The target is an ATP-binding protein from Actinomycetota.

Target sequence: MSTEHDSSSGVSHNVPDRVSVSVPPRAEFVAICRLALAGLGGSTGLDQEEVADLKLAVTEACAHMIGTEEGDHPNLQVDFEVAPDRWTIEVRGGPESKDGKIPPRAFEADDLGLVVMRALVDEVTLEGIDNSSAVLRLVKHFRTT

Starting minibinder: MSEEEEERFERSLEELIEALEELEERGKEEAVKEVEKLFEDLYYYYSDRFDDVDPARVVHIAAKVARKLLG

Backbone model:
């Protein structure tokens, strides 16, 4: 009976590059995420249109997580996971309470931000709404042909 | 508007017009109205949120949606 899951050693050589940014939820600081994205795009060979698409999608994702609620707005955590054939961008954050009961809005079919994100990337998901650990995830696939 | 932005705008506009014309030829008038309304909504959406709206981006998004409606 094979009892142990040996998943440790060899995976580290193929780990995608990761960049993590924590920014205040304000337009001037969200621009830092766009700068990081431009640098990552240049280093991985994305063309200008691909970078522009991702910049706008990230901006809409951050806007969604910030929402329109007044009160305490903690920093957004934005994680870029970059692999040759796929980028994954995750945005976390949002209003806080002692009970952790203030999730971001669920997507609505007529949200213009969602329309924009879906037009510009391949997958858009919002998970964890009901447990106050919501993550908005963008996935973009890349092919050379 | 820079020369590169003008070229992107013209390409995106041509793509949108072609997609709308094809939707019309297939009798999909509701889809045409849907894309036209989306374009208007997006234009004002970005105009209210940014001083420097890039019209090519708005047209680009509308063209992508129109292509999805062609199936």
């Amino acid at each position: 009976m094979s009892t142990e899951h040996d998943s440790s050693s060899g995976v580290s050589h193929n780990v995608p590059d990761r960049v993590s940014v924590s920014v205040p939820p304000r337009a001037e600081f969200v621009a830092i995420c766009r700068l990081a994205l431009a640098g990552l795009g240049g280093s991985t060979g994305l063309d200008q249109e691909e970078v522009a698409d991702l910049k706008l999608a990230v901006t809409e994702a951050c806007a969604h997580m910030i929402g329109t609620e007044e009160g305490d707005h903690p920093n957004l955590q934005v994680d870029f996971e970059v692999a040759p054939d796929r980028w994954t961008i995750e945005v976390r954050g949002g209003p806080e309470s002692k009970d952790g009961k203030i999730p971001p809005r669920a997507f609505e079919a007529d949200d213009l931000g969602l329309v924009v994100m879906r037009a510009l990337v391949d997958e858009v998901t919002l998970e964890g709404i009901d447990n106050s650990s919501a993550v908005l995830r963008l996935v973009k696939h890349f092919r050379t042909t | 508007m820079s020369e590169e932005e003008e070229e992107r705008f013209e390409r995106s506009l041509e793509e949108l017009i072609e997609a709308l014309e094809e939707l019309e030829e297939r009798g999909k008038e509701e889809a045409v109205k849907e894309v036209e309304k989306l374009f208007e909504d997006l234009y004002y959406y970005y105009s209210d949120r940014f001083d420097d709206v890039d019209p090519a981006r708005v047209v680009h998004i509308a063209a992508k949606v129109a292509r999805k409606l062609l199936g």

All structures and binding effects described here come from computation, and none has been measured.

What happens when the binder takes Leu42→Gly in helix 2 and Phe50→Asp in the following loop? The variant is predicted to bind far worse, so the starting sequence remains the working design. Leu42 only grazes the target's Leu112 and Val116, Phe50 has no lasting target contact, and the variant cannot be placed reliably. Both swaps remove hydrophobic bulk and glycine favors helices poorly, so the binder's own fold may suffer.

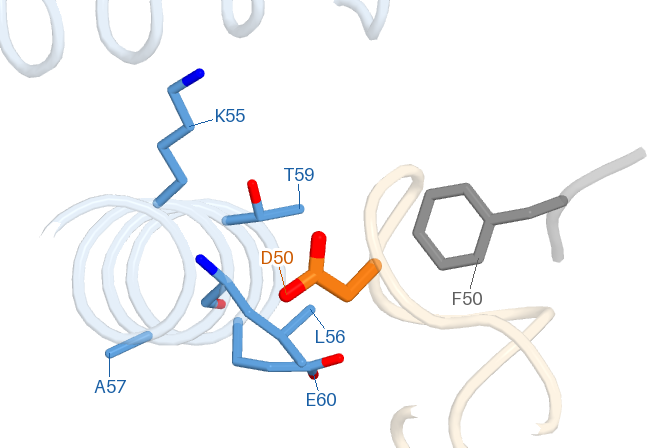
Phe50→Asp, with the variant laid onto the earlier pose near target Lys55, Leu56, Ala57, Thr59 and Glu60; the old side chain is gray, the new one orange and the target's residues blue. Throughout, dashed lines are the polar contacts of just the one model drawn; a bond that most other predictions lack is treated as absent in the text.

How does the binder fare with Arg8→Tyr in helix 1 and Tyr46→Met in helix 2? It is expected to be a weaker binder, and its pose is uncertain. Arg8 has no regular partner on the target, but Tyr46 rests against target Leu56 and Val116 and hydrogen-bonds to Glu60. Methionine keeps the greasy character without the ring or hydroxyl, making it the likelier cause.

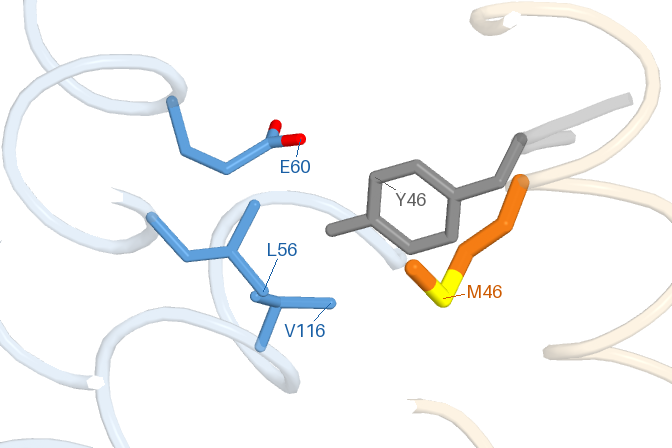
Tyr46→Met with target Leu56, Glu60 and Val116.

What comes of Arg57→His and Val65→Ile, both in helix 3? This pair is predicted to bind far better and becomes the working design. Arg57 lay against target Ala52 and formed a salt bridge with Asp53; histidine keeps Ala52, hydrogen-bonds to Asp53 and adds packing against Leu56. Val65 only brushed target Val115, whereas the larger isoleucine settles on Ala119. Elsewhere, the binder's Ile61 gains contact with target Leu120, while its Arg49 loses a salt bridge to target Glu60. Closer hydrophobic packing plausibly outweighs the lost charge pairs, though neither swap can be credited alone.

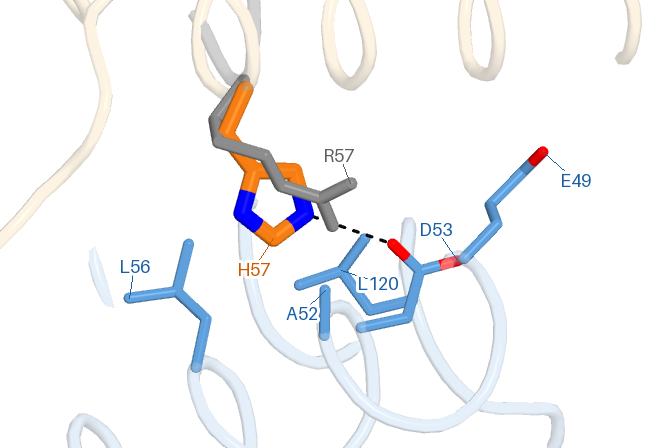
Arg57→His with target Glu49, Ala52, Asp53, Leu56 and Leu120.

What is the effect of Glu6→Arg in helix 1 with His60→Ser in helix 3? The combination is predicted to be advantageous, and both swaps join the working design. Position 6 stays clear of the target with either side chain. His60 packed against target Glu49 and hydrogen-bonded to it, while the small serine holds no consistent contact. That interaction is evidently dispensable, but the contacts do not explain the gain.

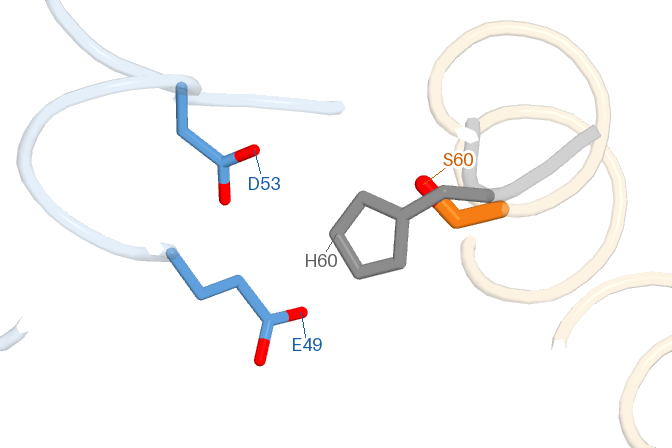
His60→Ser with target Glu49 and Asp53.

Do Glu10→Asn and Leu13→Ile, both in helix 1, make a difference? They are predicted to be tolerated, with binding about the same, and the working design stays as it is. One removes a charge and the other reshapes a hydrophobic side chain, but neither position engages the target before or after.

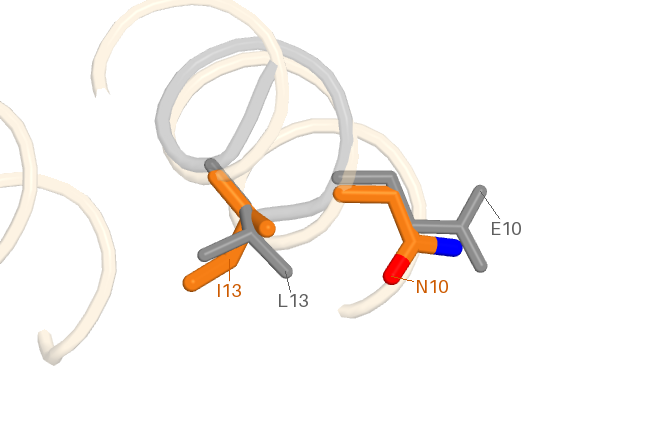
Glu10→Asn and Leu13→Ile, with no target residue near enough to draw.

What about Glu14→Lys in helix 1 together with Asp51→Val in the loop after helix 2? The result is predicted to bind worse and is set aside. Neither the old nor the new residues make sustained contact with the target, so the interface offers no explanation. Reversing a charge or putting valine in a loop might unsettle the binder itself.

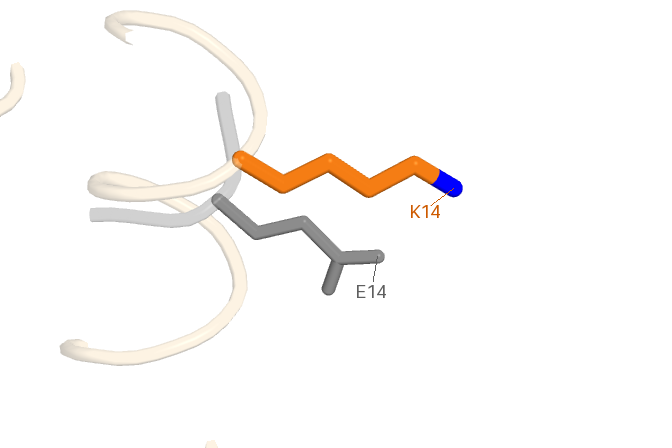
Glu14→Lys, with no target residue in drawing range.

Where do Tyr46→Ile in helix 2 and His57→Gln in helix 3 lead? A far weaker binder is expected, and no dependable pose emerges. In the working design both rings lie against target Leu56, with Tyr46 hydrogen-bonding to target Glu60 and His57 to Asp53. Isoleucine cannot make such a side-chain bond, and glutamine can but lacks a flat ring for packing. Either loss could matter.

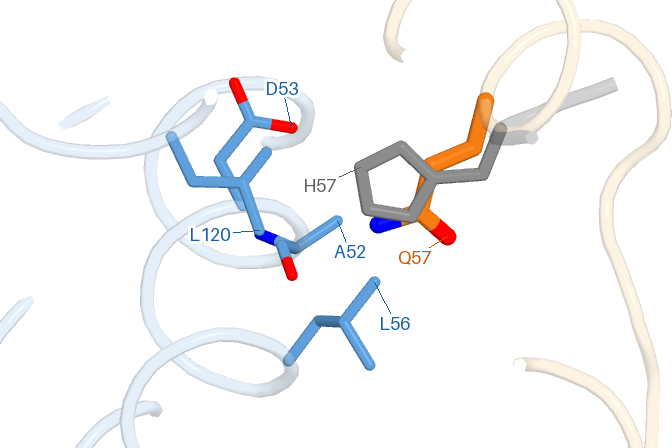
His57→Gln with target Ala52, Asp53, Leu56 and Leu120.

How does Glu10→Asn behave alongside Ile17→Gln, also in helix 1? Predicted binding is essentially unchanged, and the swaps are not carried forward. Both positions remain out of steady contact with the target, which may be why even trading hydrophobic isoleucine for polar glutamine passes without apparent cost.

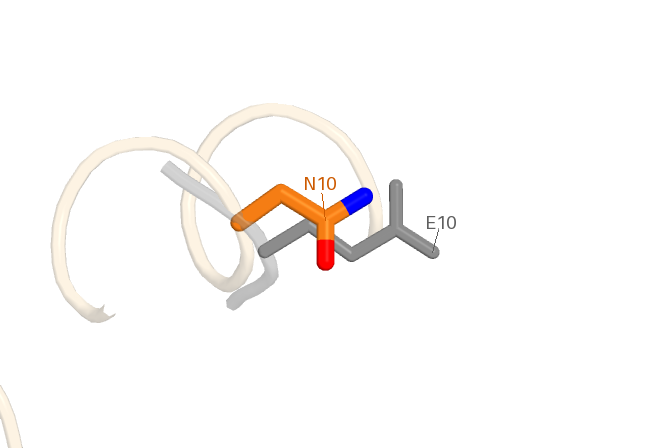
Glu10→Asn, with no target residue close enough to show.

What follows from Glu14→Lys in helix 1 and Ile61→Val in helix 3? This step is predicted to be highly damaging. Position 14 again sits off the interface. Ile61 presses on target Leu120, but valine, one carbon smaller, only skims Leu120 and Leu56. The binder's Lys68 gains packing on target Ala119, yet Leu38, Asp41 and Tyr46 lose theirs on target Val115, Leu112 and Val116, respectively. The smaller side chain may loosen the whole hydrophobic patch, although Glu14→Lys, also present in the previous weaker variant with Asp51→Val, may share the blame.

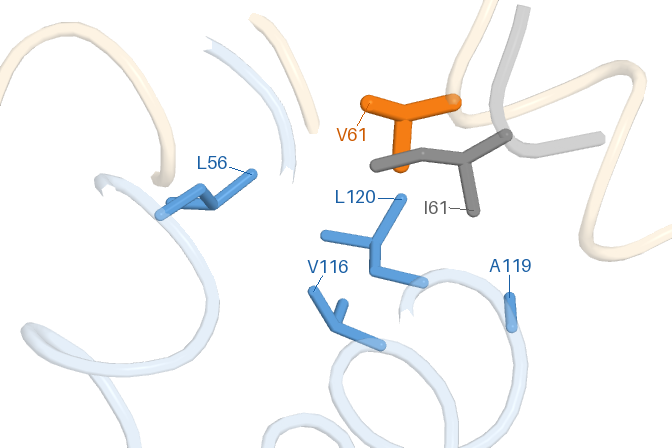
Ile61→Val with target Leu56, Val116, Ala119 and Leu120.

How do Asp41→Leu in helix 2 and Lys64→Ala in helix 3 affect the design? It is predicted to bind much worse, with no trustworthy placement on the target. Asp41 lies against target Leu112, a neighbor that leucine might seem to suit. Lys64, however, forms salt bridges with target Glu49 and Asp53, and alanine has neither the reach nor the charge to replace them.

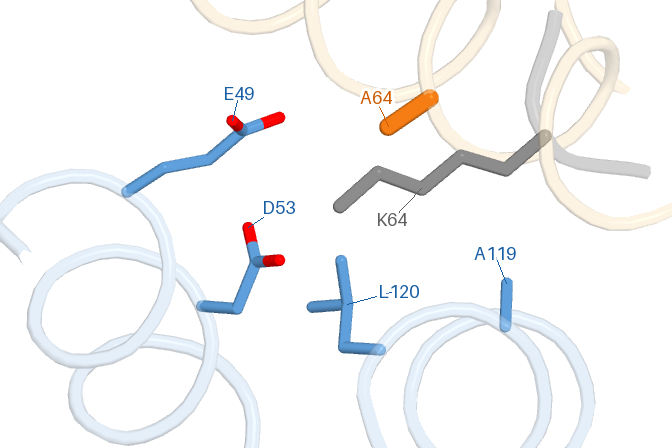
Lys64→Ala with target Glu49, Asp53, Ala119 and Leu120.

And if the same positions take Asp41→Glu and Lys64→Leu? The variant is expected to be a much weaker binder. Glutamate keeps the charge of Asp41 but has only glancing contact with target Leu112. Leucine gives up the salt bridges to target Glu49 and Asp53 for a faint touch on Ala119, and the binder's Ile65 loses its packing on that alanine. This suggests that hydrophobic bulk is a poor substitute for positive charge beside the acidic pair, though position 41 changes too.

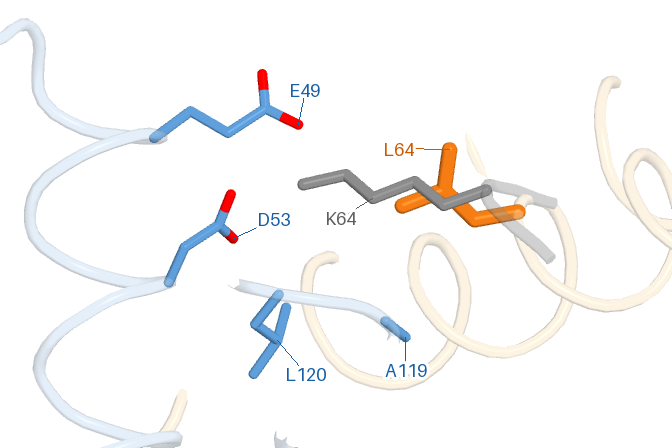
Lys64→Leu with target Glu49, Asp53, Ala119 and Leu120.

What does Glu10→Asn do in company with Glu36→Val in helix 2? Binding is predicted to be worse. Neither site has a lasting target contact in either form, leaving the drop unexplained by the interface. Since Glu10→Asn appears in earlier neutral steps, suspicion falls on Glu36→Val, which replaces a charged residue with a β-branched one less suited to a helix.

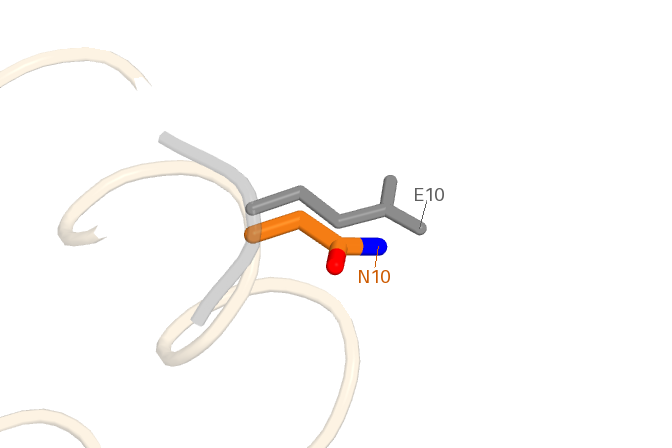
Glu10→Asn, with no target residue nearby to draw.

What results from pairing Tyr45→Phe in helix 2 with Lys64→Leu in helix 3? The pair is predicted to be severely damaging, and the binding pose is left in doubt. Tyr45 packs against target Leu112 and Glu60 and hydrogen-bonds to the latter; phenylalanine keeps the ring but lacks the hydroxyl. Leucine again removes the charge that pairs with target Glu49 and Asp53. Because Lys64→Leu already appears in a much weaker variant, the hydroxyl's own worth cannot be read from this step.

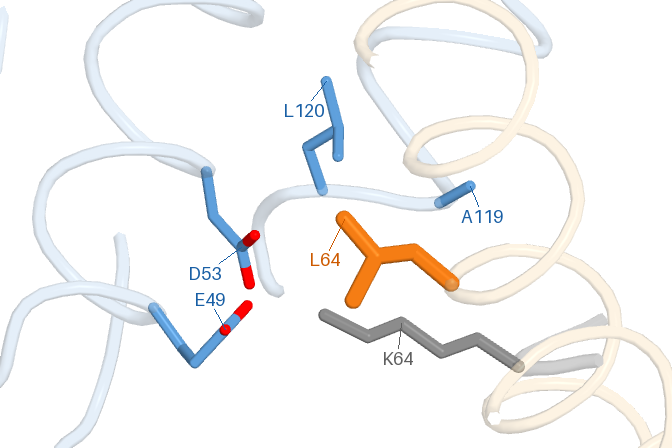
Lys64→Leu beside target Glu49, Asp53, Ala119 and Leu120.

How does the design respond to Asp41→Gly in helix 2 and His57→Phe in helix 3? It is predicted to bind worse. Glycine retains only a trace of the contact with target Leu112. Phenylalanine still meets target Leu56 but loses histidine's packing on Ala52 and its hydrogen bond to Asp53. Around them, the binder's Arg49 regains its salt bridge to target Glu60, Lys64 packs against Asp53, Ile61 shifts from Leu120 to Leu56, and Leu38 leaves Val115. These new contacts apparently fail to make up for the losses.

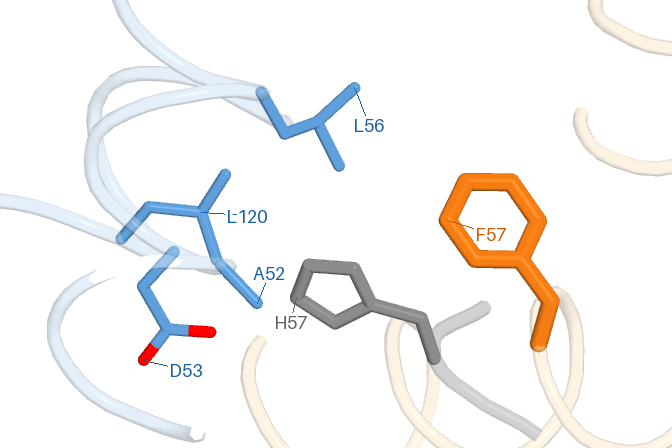
His57→Phe with target Ala52, Asp53, Leu56 and Leu120.

What do Leu42→Ala and Tyr46→Phe, a turn apart on helix 2, bring? The expectation is a far weaker binder, whose position on the target is unresolved. Leu42 now packs against target Leu112, and alanine is probably too short to do so. Phenylalanine could still cover target Leu56 and Val116 but cannot hydrogen-bond to Glu60. The step does not separate lost bulk from the lost hydroxyl.

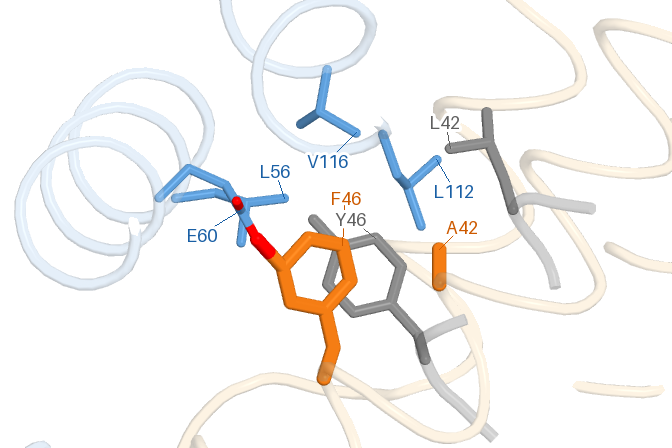
Tyr46→Phe and Leu42→Ala with target Leu56, Glu60, Leu112 and Val116.

What happens with Tyr45→Arg and Tyr46→Ile, side by side on helix 2? This variant is predicted to bind far worse. Arginine preserves the packing on target Glu60 and Leu112 and replaces the hydrogen bond to Glu60 with a salt bridge. Isoleucine keeps target Leu56 but loses Val116 and Glu60. The binder's Ile65 moves from target Ala119 to Val115, while Leu38 and Asp41 lose their packing on Val115 and Leu112. A new charge pair seems unable to offset this wider disruption.

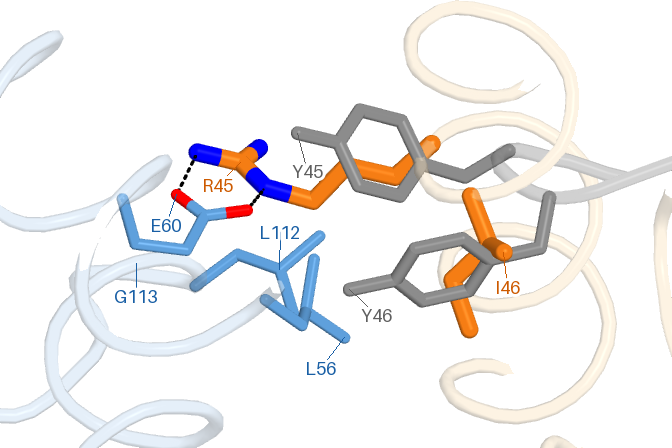
Tyr45→Arg and Tyr46→Ile, with the old binder laid onto the new pose near target Leu56, Glu60, Leu112 and Gly113.

The best design overall carries Glu6→Arg, Arg57→His, His60→Ser and Val65→Ile. It is predicted to bind far better than the start, and its modelled interface is confident.

Final sequence: MSEEERERFERSLEELIEALEELEERGKEEAVKEVEKLFEDLYYYYSDRFDDVDPAHVVSIAAKIARKLLG

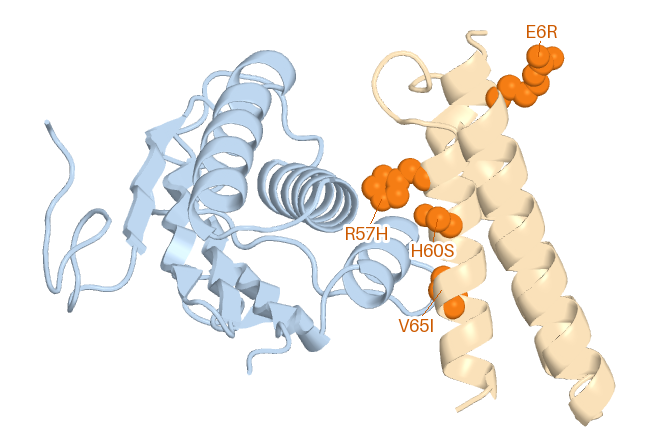
The whole final complex, with the target pale blue, the binder pale orange and the side chains that differ from the start as orange spheres.

For this target, the predictions favor close hydrophobic packing from helices 2 and 3, bordered by polar partners for its acidic residues. Since swaps came in pairs, the preference at each position is an inference. On helix 2, Leu38 covers target Val115, and Leu42 and Asp41 meet Leu112. Tyrosines suit positions 45 and 46, where the rings pack on target Leu112, Leu56 and Val116 and both hydrogen-bond to Glu60.

On helix 3, position 57 favors histidine, which combines packing on target Ala52 and Leu56 with a hydrogen bond to Asp53. Isoleucines at 61 and 65 reach target Leu120 and Ala119. Position 64 calls for a long, positive side chain facing target Glu49 and Asp53, and Lys68 hydrogen-bonds to the backbone of target Arg118. A small serine suffices at 60.

The predictions argue against shrinking Leu42 or Ile61, replacing either tyrosine or His57, or removing the charge at 64, and no variant altering Asp41 fares as well. Positions 10, 13 and 17 appear forgiving, but variants with lysine at 14 or valine at 36 or 51 are predicted to bind worse, so even residues away from the interface need care.